# Nanobody replacements against the copper chaperone CopZ

The target is the copper chaperone CopZ from Actinomycetota.

Target sequence: MAIQKETYPVLGMTCAVCVRKIEKVLEQMEGILEVSVNFASENIRLAYDDQKTGIERISKTIKDIGYELLV

Starting nanobody, numbered sequentially along the chain: QVQLQESGGGLVQPGGSLRLSCAASGDIFDKYTLGWYRQAPGHQRELVAVKASGPNESYTESVKGRFTISRDNARKMVYLQMNSLKPEDTAVYYCNAWRIYSLGDDVYEEDYWGQGTQVTVSS

Computed backbone of the complex, before any changes:
Amino acid sequence: MAIQKETYPVLGMTCAVCVRKIEKVLEQMEGILEVSVNFASENIRLAYDDQKTGIERISKTIKDIGYELLV
Amino acid sequence: QVQLQESGGGLVQPGGSLRLSCAASGDIFDKYTLGWYRQAPGHQRELVAVKASGPNESYTESVKGRFTISRDNARKMVYLQMNSLKPEDTAVYYCNAWRIYSLGDDVYEEDYWGQGTQVTVSS
Repeated sequence: MAIQKETYPVLGMTCAVCVRKIEKVLEQMEGILEVSVNFASENIRLAYDDQKTGIERISKTIKDIGYELLV
Repeated sequence: QVQLQESGGGLVQPGGSLRLSCAASGDIFDKYTLGWYRQAPGHQRELVAVKASGPNESYTESVKGRFTISRDNARKMVYLQMNSLKPEDTAVYYCNAWRIYSLGDDVYEEDYWGQGTQVTVSS
């Protein structure tokens, strides 16, 4: 098991309320250990178990709720 | 700002069970990801189990099905239930609390460790 800690830009965040929506959705996703969305910097800091999830699944989840992760 | 103290280590026979406890003091326990690490003599410290502030948890492969991590936010406690113990589980076990977050353009990481508790599995 390896915990991956990565930061990516996120497109489509048009209000501060978006931050909590993204954090709540991702925190429930299997394998996610930590989520920190920064509205001002338009990025997201992630920590996850790379045996349970990966950046492709995370990116898809973000896209499904209306935002775009730049991997 | 967060202080961690492990307890519950000791000597146990192979196949036995042991429960480690870690008491936290300080701020904002419920926001941290909690973990147990271990270090055997001559080896690097390795992750054993991790419990997110949310619903998720993960285990290193060698302990899956034998160890269970849990947390009690009200009492500021994290536990490691260790069953079916083997000699290779012999190590100093460390409690860990970590968190990452962003303010402005900066990313902050917090990482706190206890002093460790010895677990010895021997006949």

Every structure and outcome here comes from a computational prediction, with nothing measured in a lab.

## S102T

S102T leaves predicted binding about the same, so the starting nanobody remains the current lead. In CDR3, Thr102 rests against the target's Asn38 as serine does. Its backbone hydrogen bond to target Ser36 disappears, while another forms between binder Ile100 and target Glu34, perhaps an even trade.

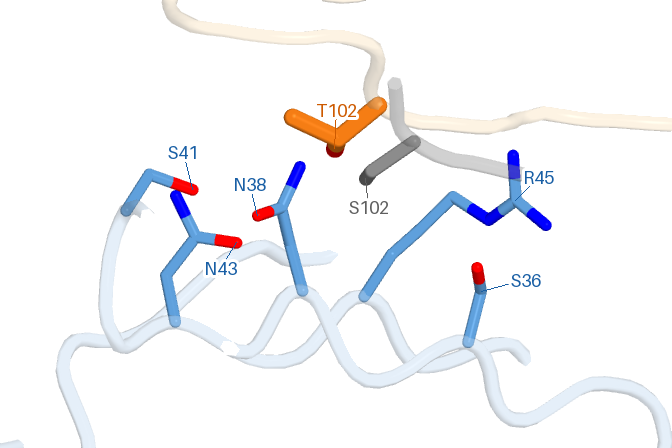
S102T near target Ser36 and Asn38, with the old side chain in gray, the new one in orange and target residues in blue. Each close-up shows one of several predicted models, with close polar atoms joined by dashes; some don't hold up in repeat predictions, and the text doesn't count them.

## I100Y

With I100Y, predicted binding is much stronger, and this variant becomes the current lead. Isoleucine at this CDR3 position touches the target's Glu34 and Arg45. Tyrosine also reaches Ser36, Leu46 and Ala47, and its backbone hydrogen-bonds to Glu34. The broad ring probably covers these target strands better, though hydrogen bonds rearrange elsewhere too and may contribute.

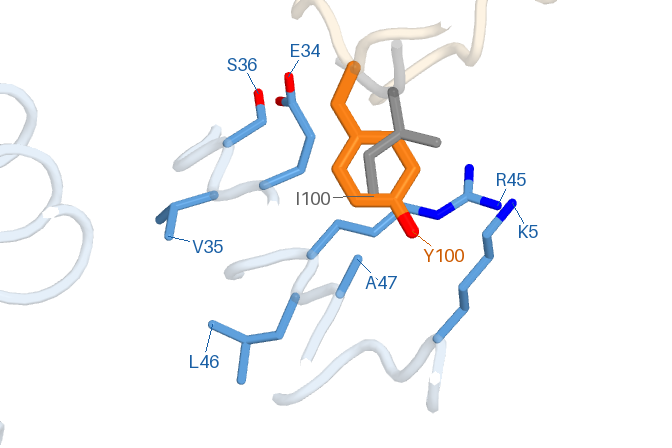
I100Y among target Glu34, Ser36, Arg45, Leu46 and Ala47.

## Y32D+V50S+D106E

The Y32D+V50S+D106E variant is far less likely to bind, by the model, and is dropped. In the current lead, Tyr32 of CDR1 grazes target Glu34, Val50 of CDR2 sits against target Leu33, and the backbone of Asp106 in CDR3 bonds to target Asn38. Losing valine's hydrophobic contact could matter, but the variant cannot be placed reliably, and the replacements cannot be judged separately.

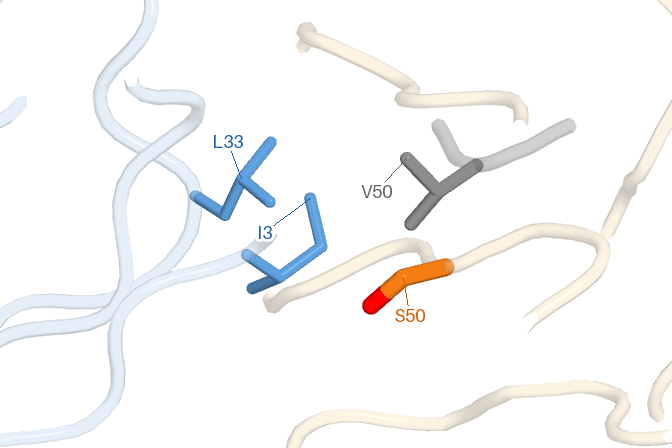
V50S beside target Ile3 and Leu33.

## Y100E

Y100E is predicted to diminish binding, so tyrosine stays. Glutamate forms salt bridges with the target's Lys5 and Arg45 but gives up the ring's broad packing, and binder Thr33 loses its hydrogen bonds to target Leu33 and Glu34. Complementary charge seems to be a poor substitute for surface coverage here.

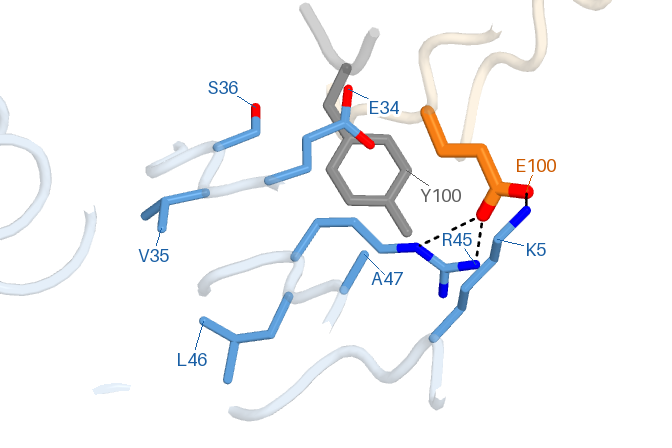
Y100E with target Lys5, Glu34 and Arg45.

## T33H+E57Q+D106Q

The modelled interface deteriorates sharply with T33H+E57Q+D106Q, and the current lead stands. Before the change, Thr33 in CDR1 hydrogen-bonds to target Glu34 and the Leu33 backbone, while binder Glu57 and Asp106 use their backbones to bond to target Lys52 and Asn38. Histidine may be too bulky for threonine's place, though there is no dependable complex in which to check that.

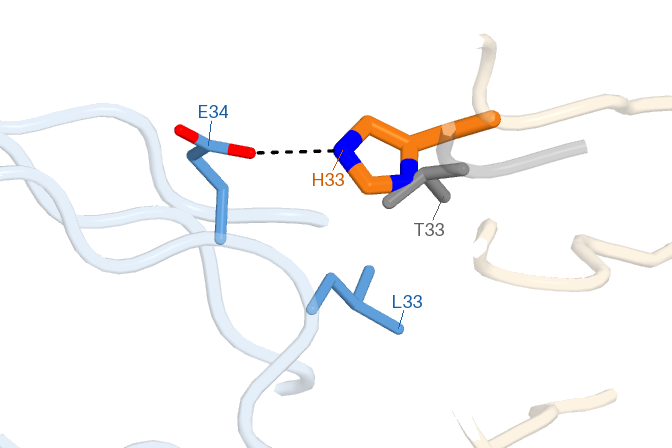
T33H next to target Leu33 and Glu34.

## N56I

The N56I variant is predicted to bind much more weakly and is set aside. Asn56 in CDR2 hydrogen-bonds to the backbone of target Met29 and Ile32 and lies against Glu30. Isoleucine's side chain cannot form hydrogen bonds, which plausibly explains why the model no longer settles on a binding position.

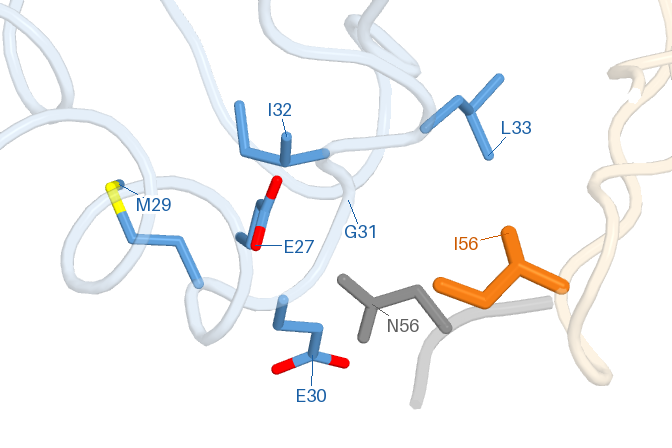
N56I by target Met29, Glu30 and Ile32.

## E109R

E109R makes predicted binding far weaker, so glutamate is retained. Glu109 in CDR3 forms salt bridges with the target's Lys5 and Arg45. Arginine would bring a positive charge to that already positive patch. Repulsion is the natural inference, although the variant's own placement is too uncertain to show it.

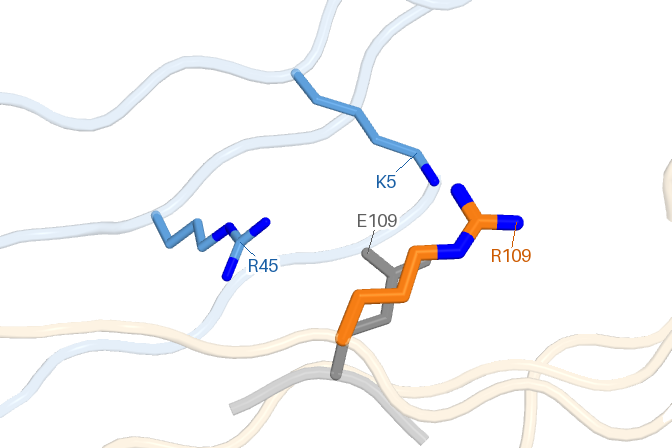
E109R laid onto the earlier design's pose, near target Lys5 and Arg45.

## R99K

By the model, the R99K variant is less likely to bind, and it is not kept. Both arginine and lysine at this CDR3 position only brush target Glu34. Binder Ser102 loses its hydrogen bond to the target's Val37 backbone, hinting at a shift in the loop, but the direct contacts do not explain the result.

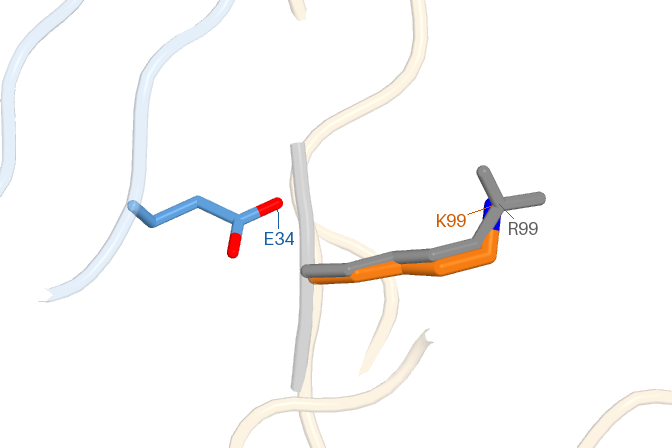
R99K near target Glu34.

## D105V

D105V has little effect on predicted binding, and the current lead keeps aspartate. Val105 in CDR3 preserves the backbone hydrogen bond to target Ser41, adds another to Asn38 and leans on Ala40 and Ser41. Meanwhile, binder Ser102 and Val107 lose bonds to target Val37 and Arg45, which may cancel the gain.

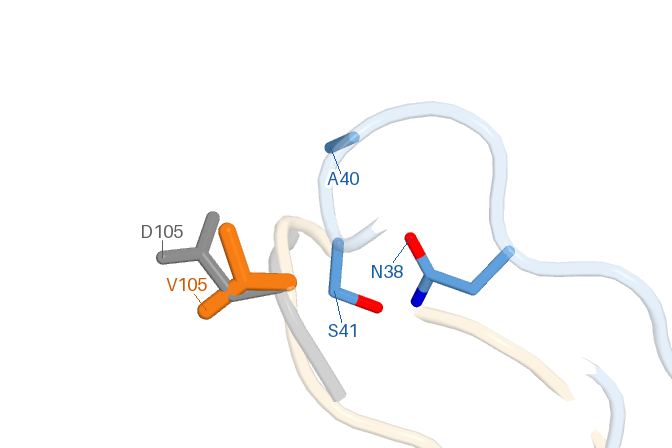
D105V alongside target Asn38, Ala40 and Ser41.

## E57Q

On its own, E57Q leaves the modelled interface about as good as before, and it is not adopted. This CDR2 residue bonds to target Lys52 through its backbone, which glutamine does too. The decline with T33H+E57Q+D106Q therefore probably involves one or both of the other replacements.

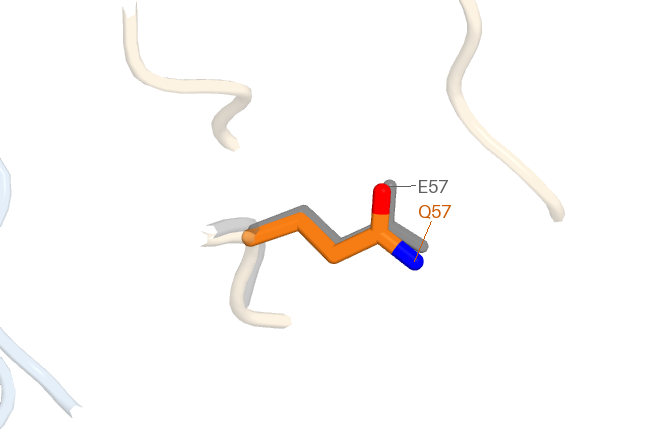
E57Q, with no target residue close enough to be drawn.

## S58A

Predicted binding is weaker with S58A, so serine stays. The hydroxyl of Ser58 in CDR2 hydrogen-bonds to target Asp49. Alanine touches the target's Met1 and Asp49 but cannot supply that bond, suggesting that the polar interaction matters more than simply filling the space.

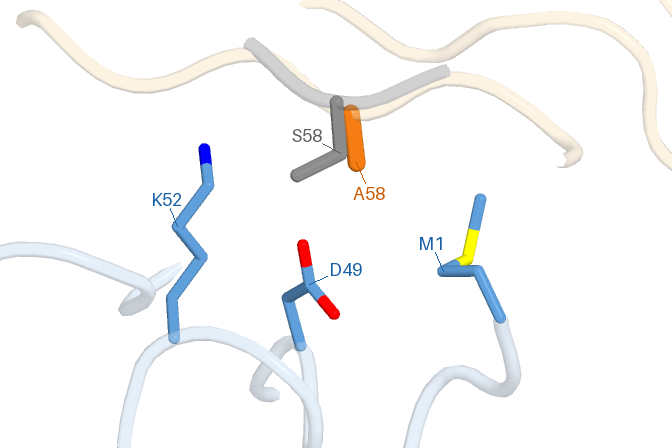
S58A with target Met1, Asp49 and Lys52.

## E57T+W98L+S102T

Together, E57T+W98L+S102T are predicted to diminish binding greatly and are discarded. Binder Thr57 loses the backbone bond to target Lys52. In CDR3, Leu98 still meets target Lys5 and Glu34 but lacks tryptophan's reach to Ala47, while Thr102 contacts target Ser36 and Asn38. Since S102T alone is neutral in the starting nanobody, suspicion falls on the other replacements, without distinguishing between them.

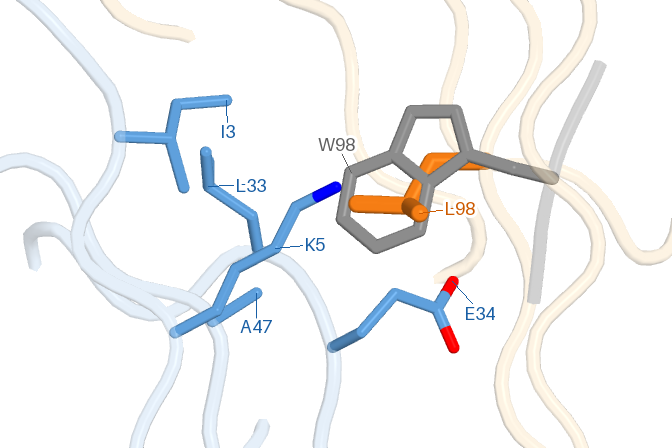
W98L among target Lys5, Glu34 and Ala47.

## V107I

The V107I variant is predicted to bind more tightly and becomes the current lead. Val107 in CDR3 lies against the target's Asn38 and Arg45, and isoleucine extends that contact to Ser36, Asn43 and Ile44. The extra carbon appears to fill available space over the strands, even though binder Tyr100 loses its packing against target Ser36.

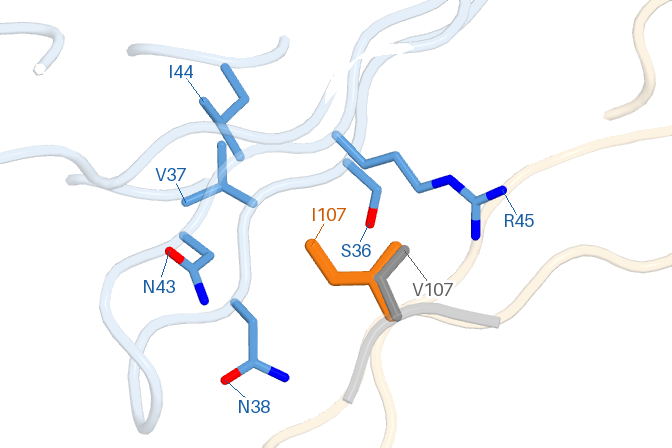
V107I with target Ser36, Asn38, Asn43, Ile44 and Arg45.

## T33Y

With T33Y, the modelled interface deteriorates severely, so threonine remains. Binder Thr33 fits against target Glu34 and hydrogen-bonds to it and to the Leu33 backbone. The variant yields no trustworthy complex. A large ring probably cannot reproduce those close bonds, which would also fit the earlier variant containing T33H.

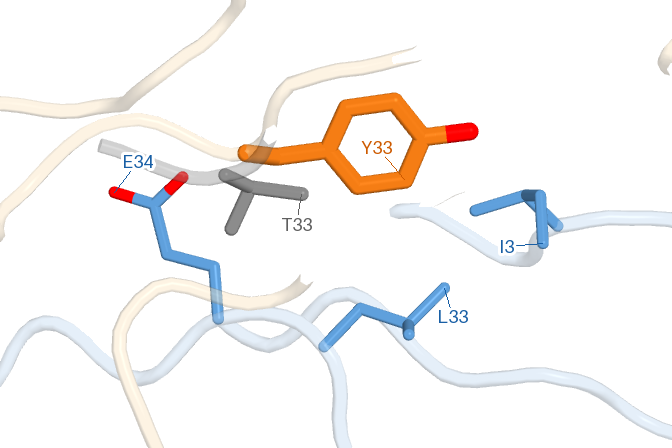
T33Y near target Ile3, Leu33 and Glu34.

## Y100F+S102T+Y108E

Y100F+S102T+Y108E is predicted to boost binding, and all three CDR3 replacements enter the current lead. Phe100 keeps tyrosine's contacts and adds target Lys5 and Ser36. Thr102 stays against target Asn38 but loses serine's hydrogen bonds to target Ser36 and Val37. Glu108, like the tyrosine before it, hardly reaches target Arg45, though its charge might suit the neighborhood. The hydroxyl at binder position 100 seems dispensable, but no single replacement can take the credit.

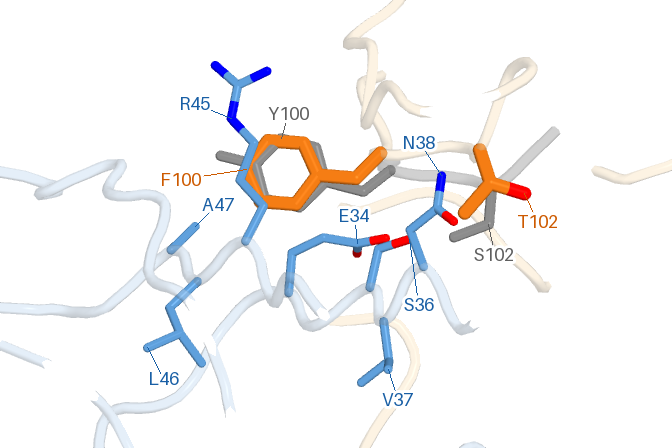
Y100F and S102T with target Glu34, Ser36, Asn38, Arg45 and Ala47.

## S58D+W98Y+T102G

The model rates S58D+W98Y+T102G as far less likely to bind, leaving the current lead in place. Binder Asp58 gains a salt bridge to target Lys52, but puts a negative charge beside target Asp49, where serine offers a hydrogen bond. Binder Tyr98 keeps tryptophan's partners, while Gly102 largely lets go of target Asn38. Charge repulsion and a more flexible CDR3 are both plausible causes.

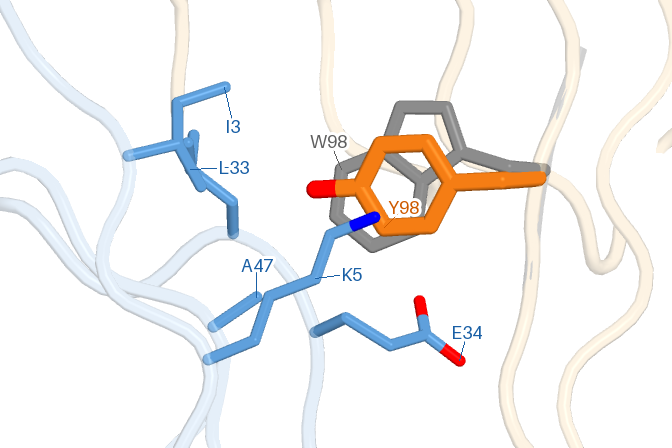
W98Y among target Ile3, Lys5, Leu33, Glu34 and Ala47.

## F100E

Predicted binding is much weaker with F100E, and phenylalanine is kept. As with Y100E, glutamate pairs with the target's Lys5 and Arg45 but forfeits packing across Glu34, Ser36, Arg45, Leu46 and Ala47. Binder Thr33 again loses its bond to target Glu34. Both variants suggest that this surface suits an aromatic ring better than an added charge.

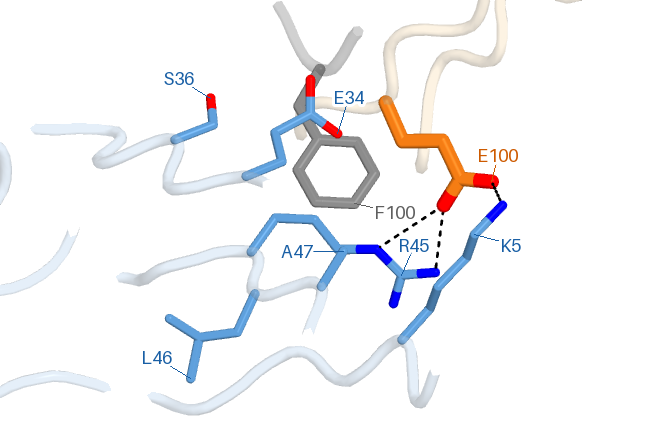
F100E with target Lys5, Glu34, Ser36, Arg45, Leu46 and Ala47.

## What CopZ wants from a binder

The best design overall carries I100F+S102T+V107I+Y108E and is predicted to bind much more tightly than the starting nanobody, with a confidently modelled interface.

Final sequence: QVQLQESGGGLVQPGGSLRLSCAASGDIFDKYTLGWYRQAPGHQRELVAVKASGPNESYTESVKGRFTISRDNARKMVYLQMNSLKPEDTAVYYCNAWRFYTLGDDIEEEDYWGQGTQVTVSS

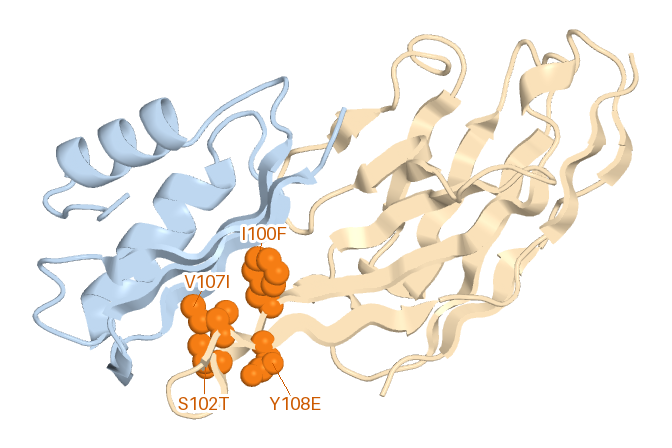
The whole final complex, with CopZ in pale blue, the nanobody in pale orange and the side chains that differ from the start as orange spheres.

The predictions favor a CDR3 that covers the target's strands, with an aromatic ring at binder position 100 and isoleucine at 107. They also favor an acidic residue at 109, facing target Lys5 and Arg45. Binder Trp98 and Val50 provide further packing and look worth keeping, though neither is changed in isolation.

In CDR1 and CDR2, the model prefers compact hydrogen-bonding side chains: Thr33 for target Leu33 and Glu34, Asn56 for the backbone of target Met29 and Ile32, and Ser58 for target Asp49. The binder tolerates glutamine at 57, threonine at 102 and valine at 105.

The predictions argue against a bulky ring at binder position 33, nonpolar replacements at 56 or 58, a positive charge at 109, and even the conservative lysine at 99. They also disfavor trading the ring at 100 for glutamate, despite the salt bridges it offers.